Scientist: The target is an XRE family transcriptional regulator from Kyrpidia: MTGLTRLEILRRARGWTQTDVSRMIGVSGGLISHIERRVRSSYPKLRRALSELYGVPEESLFDDLGMARLIDAEALRRLAG

The starting nanobody, numbered sequentially along its chain, is: QVQLVESGGGLVQAGGSLRLSCAASGSISSFYSSGWYRQAPGKQRELVATITSDGYTFYADSVKGRFTISRDNAKNTVYLQMNSLKPEDTAVYYCRHSQQYGDDYDDYWGQGTQVTVSS

In silico complex, binder last:
Amino acid sequence: MTGLTRLEILRRARGWTQTDVSRMIGVSGGLISHIERRVRSSYPKLRRALSELYGVPEESLFDDLGMARLIDAEALRRLAG
Amino acid sequence: QVQLVESGGGLVQAGGSLRLSCAASGSISSFYSSGWYRQAPGKQRELVATITSDGYTFYADSVKGRFTISRDNAKNTVYLQMNSLKPEDTAVYYCRHSQQYGDDYDDYWGQGTQVTVSS
Repeated sequence: MTGLTRLEILRRARGWTQTDVSRMIGVSGGLISHIERRVRSSYPKLRRALSELYGVPEESLFDDLGMARLIDAEALRRLAG
Repeated sequence: QVQLVESGGGLVQAGGSLRLSCAASGSISSFYSSGWYRQAPGKQRELVATITSDGYTFYADSVKGRFTISRDNAKNTVYLQMNSLKPEDTAVYYCRHSQQYGDDYDDYWGQGTQVTVSS
């Protein structure tokens, strides 16, 4: 598996499962998995709910097409630095 | 049509307690998830606590051990007991109910109630 999404990293940093997140915001567990794995794009109210859950702007989590952003090497180096 | 009415906000000194209530009325299907969010001036709205119909609870790290969420299904009401309040808890608190529907969900929001914690 190549590339982790910023969503998955934020979730794992909190010690949460995908099921935990789905219960926190009231959506299906499969939806969280599909969004994090970039199987499907997100929709506006889901993006807002996840932004509010993780405390970061929507544009940090999702691109203009609503797909979850991948973490990149530059971002990882800054976080590790 | 669902209407949510929040109550219980106000001004309280640090270390004090408040209990927020959110009563739902109207054409109500059973809610899957109920919760409280808050928004302080100049900040993004954040999730504070969630309770699901099967009893799962979640609390933001900043409120764990101090806040307790509960629900009364017979009254269609969700509560937030807030103890050991801090000035950092000052915000407008919003009640939310949601019902999952396929790959989407319907959600309903209250108008918000102000909580102000003075030092």

Colleague: All structures and binding changes here come from prediction, not measurement.

Scientist: What does S33A/F58N do? The binder's Ser33 grazes target Arg23, Met24 and Gly26, while its Phe58 rests on target Trp16 and Met24.

Colleague: The pair is predicted to diminish binding sharply, and no reliable pose emerges. Asparagine may cover that nonpolar patch poorly, though either mutation could be responsible.

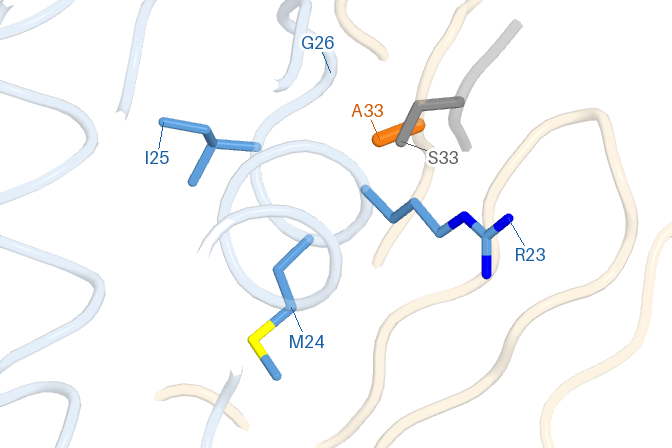
S33A beside target Arg23, Met24 and Gly26, with the old side chain gray, the new one orange and target residues blue. These views use one predicted model apiece and draw its polar contacts as dashes; the text follows the consensus of the predictions, so the two can differ.

Scientist: And Y56H/Q100M? Tyr56 in CDR2 leans on target Arg23; Gln100 in CDR3 contacts target Val27 and Ser28, hydrogen-bonding to the latter's backbone.

Colleague: It scores far below the incumbent, with uncertain placement. Methionine cannot replace glutamine's amide and histidine offers a smaller ring, but their effects are inseparable here.

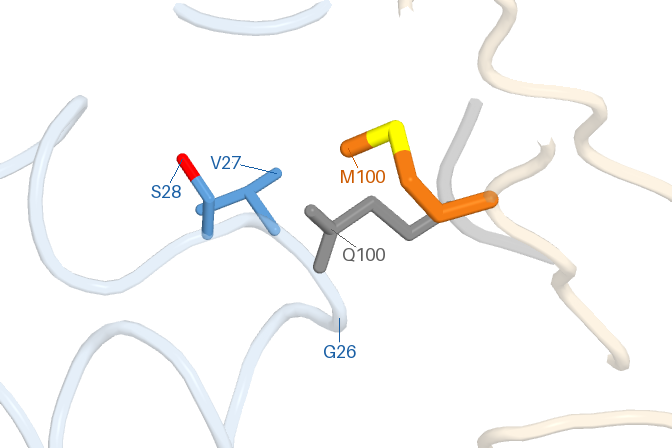
Q100M laid onto the earlier pose, near target Val27 and Ser28.

Scientist: T50F/D104S alters Thr50, which touches target Met24 and bonds to its backbone, and Asp104, which meets target Tyr43 and salt-bridges target Lys45.

Colleague: That is computed to be very unfavorable, leaving no trustworthy complex. A phenyl ring might crowd target Met24.

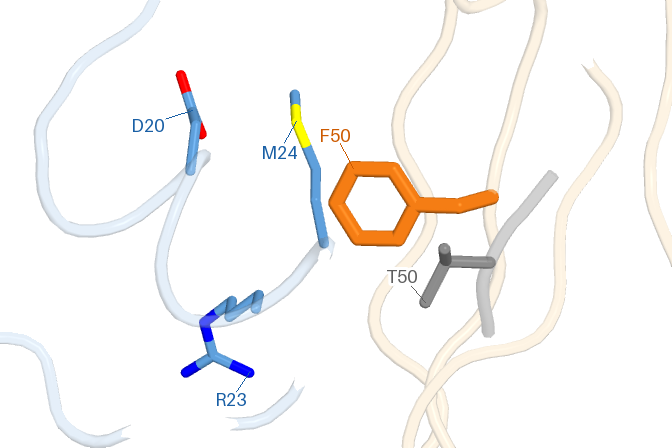
T50F near target Asp20, Arg23 and Met24.

Scientist: What about D54W/D104E? These binder aspartates pair with target Arg23 and Lys45, respectively.

Colleague: The variant is predicted to bind much more weakly, without a settled pose. Glutamate keeps its charge but reaches farther, while tryptophan swaps charge for bulk; either might disrupt the fit.

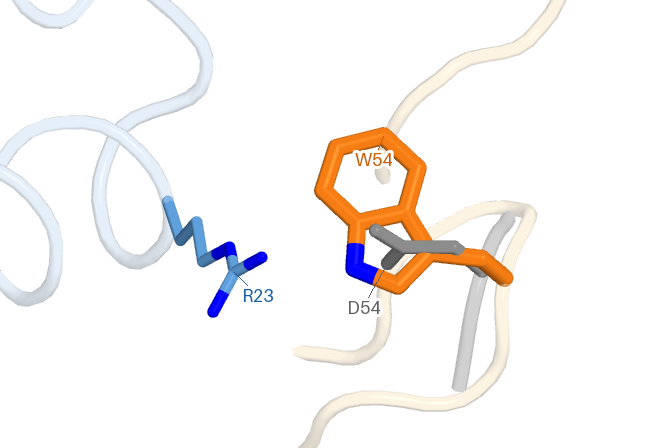
D54W laid onto the earlier pose, beside target Arg23.

Scientist: Y56N/R96I changes Tyr56, against target Arg23, and Arg96, which hydrogen-bonds to the backbone of target Ile25.

Colleague: It scores far below the incumbent and cannot be placed confidently. Isoleucine's side chain donates no hydrogen bonds, which may contribute.

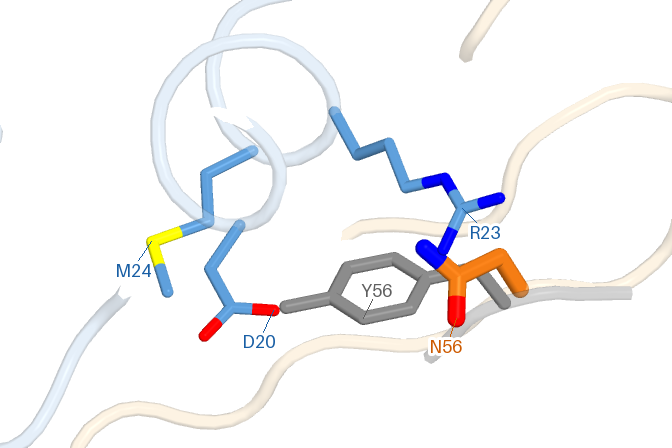
Y56N laid onto the earlier pose, near target Asp20, Arg23 and Met24.

Scientist: How about F31I/Y105F? Phe31 in CDR1 has no lasting target contact. Tyr105 in CDR3 lies against target Val27, Tyr43 and Lys45, bonding to the lysine's backbone.

Colleague: This is predicted to boost binding greatly and becomes the incumbent. Phe105 keeps its main-chain bond and also reaches target Ile25, Leu46 and Ala49. Shedding the hydroxyl plausibly lets the ring settle among nonpolar groups, although Ile31, still without steady contact, could help indirectly. Binder Ser33 gains bonds to the target backbone, while binder Asp54 loses its salt bridge.

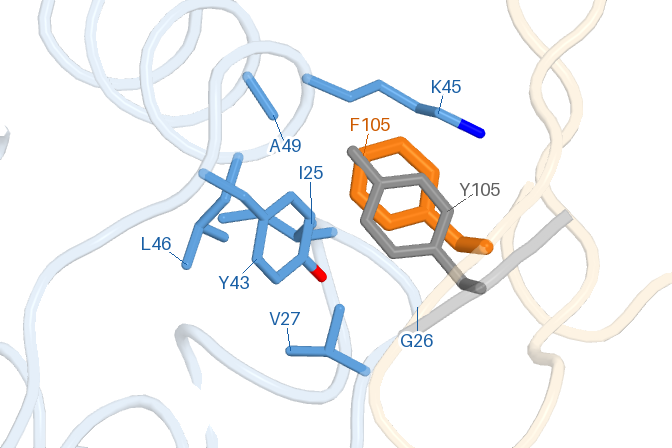
Y105F among target Ile25, Val27, Tyr43, Lys45, Leu46 and Ala49.

Scientist: From there, R96W/F105E? Arg96 now bonds to the backbone of target Met24 and Ile25, and Phe105 fills that nonpolar pocket.

Colleague: It is computed to be strongly unfavorable, with no dependable pose. Burying a carboxylate is probably costly, and tryptophan is unlikely to reproduce arginine's bonds.

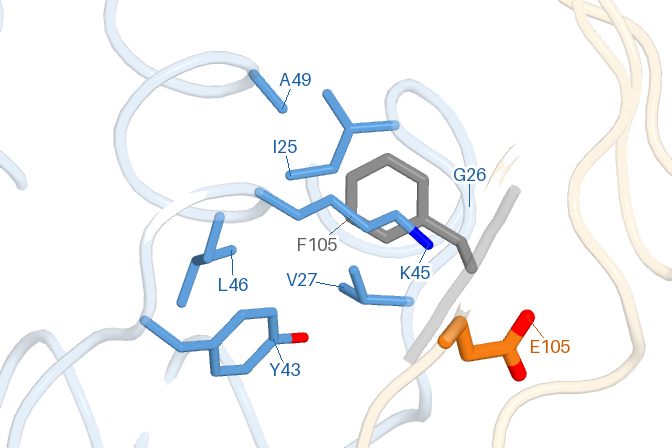
F105E among target Ile25, Val27, Leu46 and Ala49.

Scientist: Y56R/D104G replaces Tyr56, which touches and hydrogen-bonds to target Arg23, and Asp104, which sits by target Tyr43 and pairs with target Lys45.

Colleague: Binding is predicted to diminish steeply, and the arrangement is unresolved. The pair adds net positive charge facing basic target residues, which may be unwelcome in this setting.

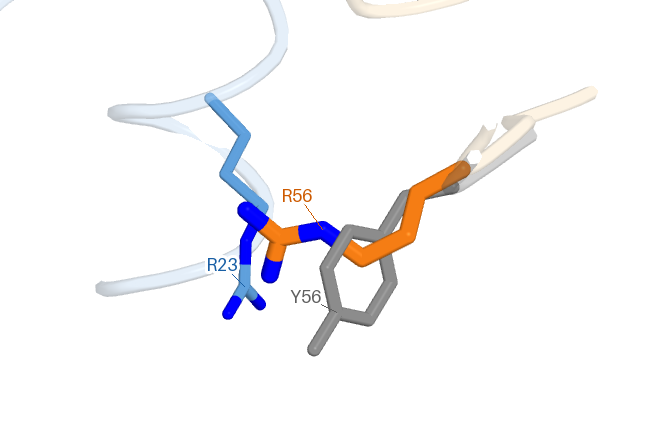
Y56R laid onto the earlier pose, beside target Arg23.

Scientist: And F58K/R96L? Phe58 now covers target Asp20, Arg23 and Met24; Arg96 holds the target backbone at Met24 and Ile25.

Colleague: That scores far below the incumbent, lacking a credible pose. Losing either the aromatic cover or the hydrogen-bond donor could explain it.

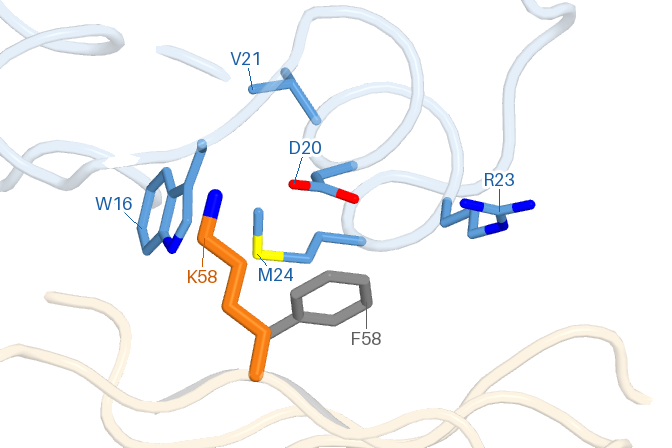
F58K laid onto the earlier pose, near target Trp16, Asp20, Arg23 and Met24.

Scientist: F58L/F105Y changes that same Phe58, along with Phe105 in the pocket by target Leu46 and Ala49.

Colleague: The result is predicted to bind much more weakly. Leu58 loses target Arg23, and Tyr105 loses target Tyr43, Leu46 and Ala49. That again suggests the hydroxyl hinders deep packing, though the smaller leucine may share the blame.

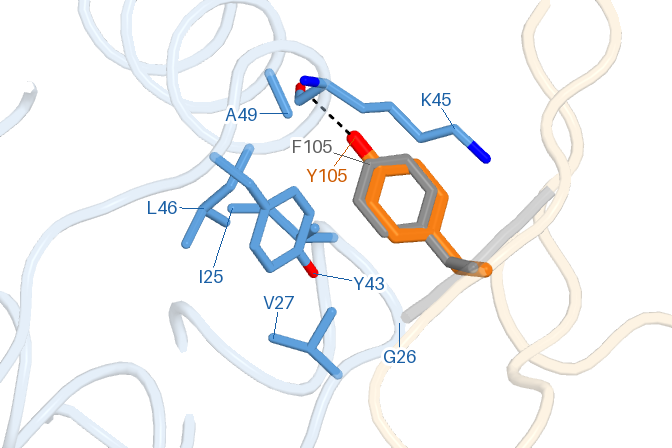
F105Y near target Ile25, Val27, Lys45, Leu46 and Ala49.

Scientist: What of Q100N/D103S? Gln100 lies on target Gly26 and Val27, and Asp103 bonds through its main chain to target Tyr43.

Colleague: It is computed to be highly unfavorable. Yet Ser103 retains that bond, and Asn100 bonds to the backbone of target Val27. Binder Ser33 loses its backbone bonds, so the cost may lie in a shifted fit.

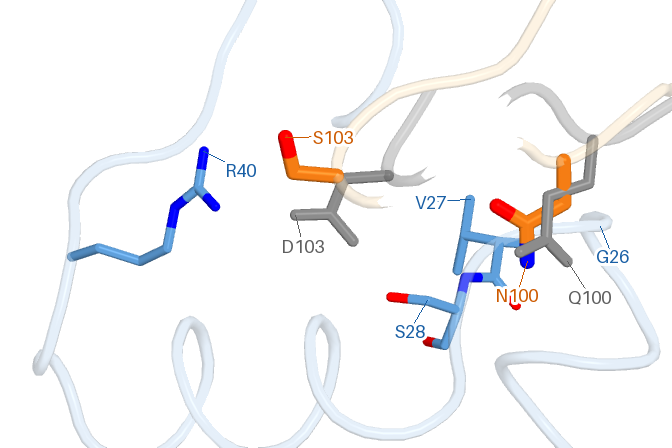
Q100N/D103S near target Gly26, Val27, Ser28 and Arg40.

Scientist: T50A/S98L affects Thr50, against target Met24, and Ser98 in CDR3, bonded to the backbone of target Ile25.

Colleague: This scores far below the incumbent, and its placement is doubtful. Leucine replaces a small hydrogen-bond donor with bulk, while alanine probably covers less of the methionine.

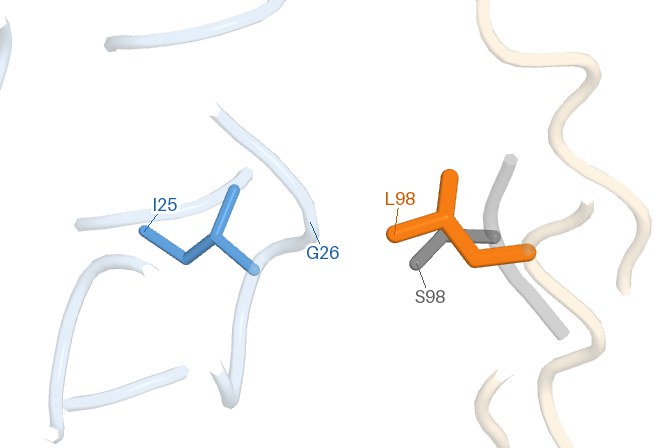
S98L laid onto the earlier pose, by target Ile25 and Gly26.

Scientist: And F58D/Q100H? Phe58 spans target Asp20, Arg23 and Met24; Gln100 meets target Gly26 and Val27.

Colleague: A large drop in binding is predicted, with no convincing complex. Aspartate would remove nonpolar surface and might repel target Asp20, though histidine's share is unknown.

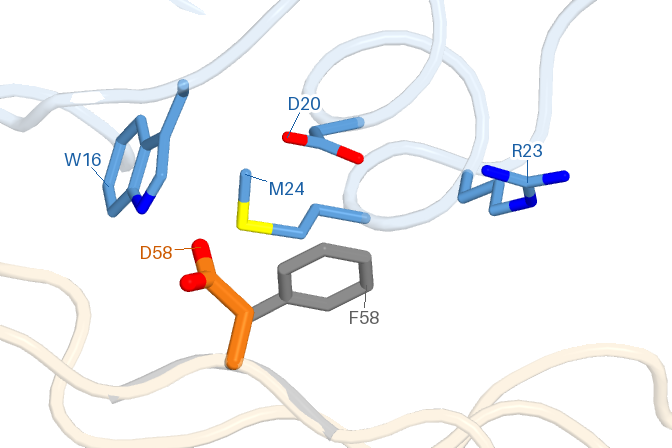
F58D laid onto the earlier pose, near target Trp16, Asp20, Arg23 and Met24.

Scientist: In S33A/S53Y, Ser33 starts out bonded to the backbone of target Arg23 and Met24, while Ser53 has no consistent partner.

Colleague: The pair scores plainly below the incumbent. Ala33 touches target Met24 but cannot make those bonds, and Tyr53 finds no steady contact. The missing serine hydroxyl is a plausible cause.

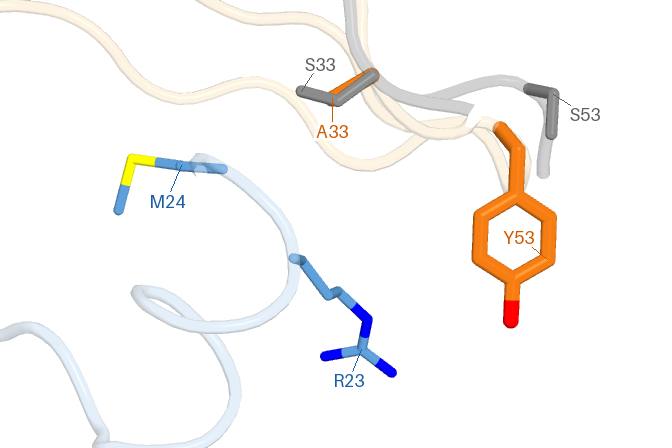
S33A/S53Y near target Arg23 and Met24.

Scientist: What about Q100S/F105Q, with Gln100 on target Gly26 and Val27, and Phe105 in its pocket?

Colleague: It is predicted to bind far more weakly. Ser100 only brushes target Gly26, and Gln105 hardly reaches target Lys45. Emptying the pocket probably outweighs the polar contacts regained elsewhere.

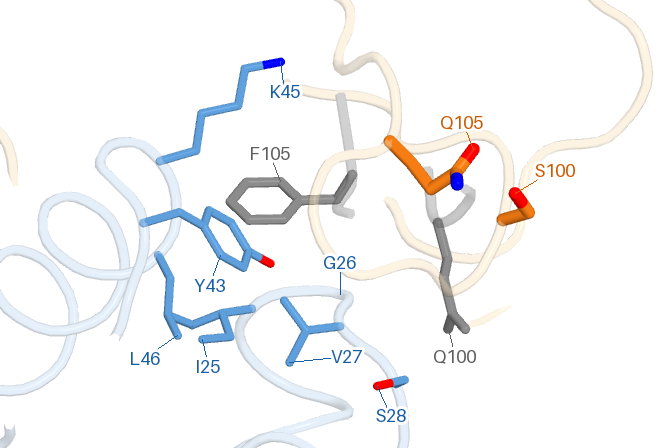
Q100S/F105Q near target Ile25, Val27, Ser28, Lys45 and Leu46.

Scientist: Y56D/F105Q changes that pocket residue together with Tyr56, which contacts target Arg23.

Colleague: That is computed to be severely unfavorable, and the pose is unreliable. An acid near arginine could pair with it, but any benefit is presumably swamped by losing the rings.

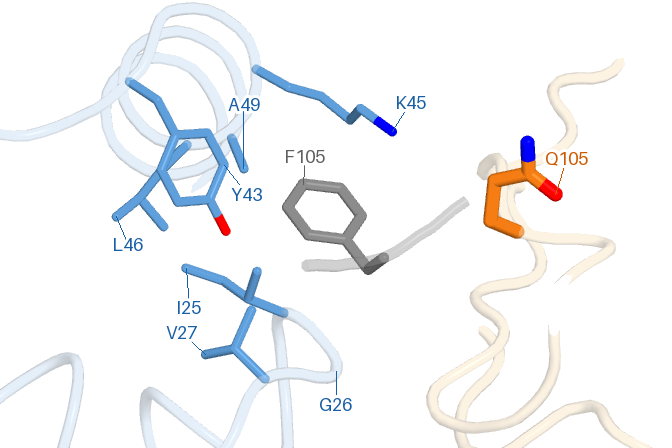
F105Q laid onto the earlier pose, among target Ile25, Val27, Leu46 and Ala49.

Scientist: And S53D/Y56R? In CDR2, Ser53 lacks a steady contact, while Tyr56 touches and bonds to target Arg23.

Colleague: It is predicted to bind more tightly, a clear gain that makes it the incumbent. Asp53 salt-bridges target Arg23, and Arg56 salt-bridges target Asp20, matching opposite charges on one helix. Y56R fared badly alongside D104G, so its value seems to depend on its neighbors; Asp53 may offset the added positive charge.

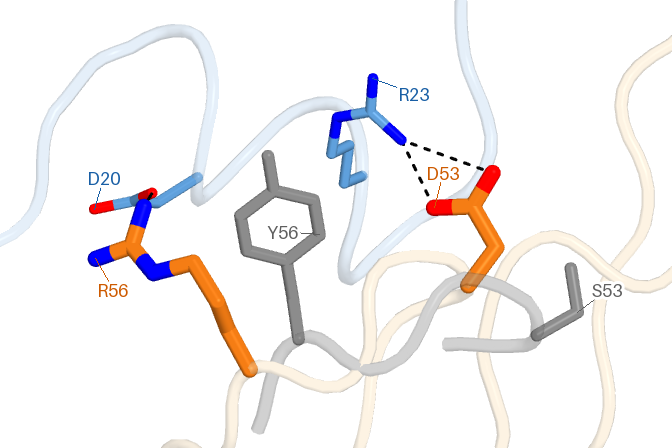
S53D/Y56R facing target Asp20 and Arg23.

Scientist: T52I/D104G alters Thr52, on target Arg23 and Met24, and Asp104, paired with target Lys45.

Colleague: Predicted binding is about unchanged, so the incumbent stays. Ile52 keeps the same contacts. Gly104 gives up the salt bridge, and binder Asp103 loses its links to target Arg40 and Tyr43. The contacts don't explain why this costs so little.

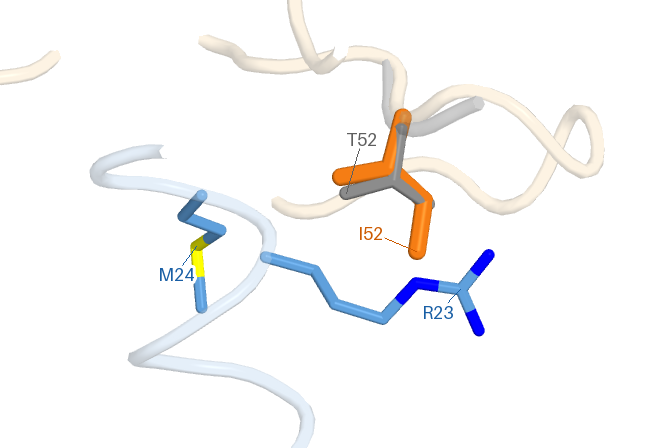
T52I against target Arg23 and Met24.

Scientist: How does Q100G/D107E fare? In CDR3, Gln100 rests on target Gly26 and Val27, and Asp107 only skims target Lys45.

Colleague: It scores clearly above the incumbent and replaces it. Glu107 salt-bridges target Arg48, plausibly thanks to its extra length, although binder Asp106 lets go of target Lys45. Gly100 makes little contact but might let the loop relax; neither mutation is isolated.

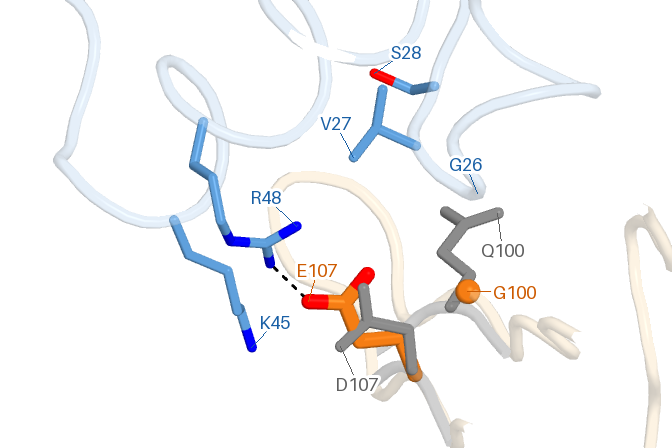
Q100G/D107E near target Gly26, Val27, Lys45 and Arg48.

Scientist: Which design comes out best overall?

Colleague: The one carrying F31I/S53D/Y56R/Q100G/Y105F/D107E, predicted to bind far more tightly than the start, with a confidently modelled interface: QVQLVESGGGLVQAGGSLRLSCAASGSISSIYSSGWYRQAPGKQRELVATITDDGRTFYADSVKGRFTISRDNAKNTVYLQMNSLKPEDTAVYYCRHSQGYGDDFDEYWGQGTQVTVSS

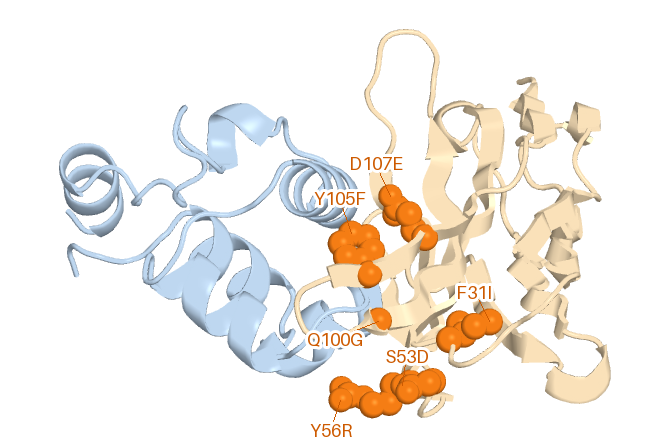
The final complex, with the target pale blue, the binder pale orange and side chains that differ from the start as orange spheres.

Scientist: So what does this target want from a binder?

Colleague: The predictions favor phenylalanine at binder position 105, among target Ile25, Val27, Leu46 and Ala49, and another at 58, over target Trp16 and Met24. They favor binder Ser33, Arg96 and Ser98 as donors to the target backbone from Arg23 to Ile25, with a compact Thr50 beside target Met24.

Around that core, they favor complementary charges: binder Asp53 with target Arg23, binder Arg56 with target Asp20, and binder Glu107 with target Arg48. Binder Asp103 and Asp104 pair with target Arg40 and Lys45, though Asp104 appears dispensable in at least one setting.

They disfavor polar or charged replacements for either phenylalanine, even tyrosine at 105, and nonpolar replacements for the backbone donors. Since mutations came in pairs, each single-position preference remains an inference.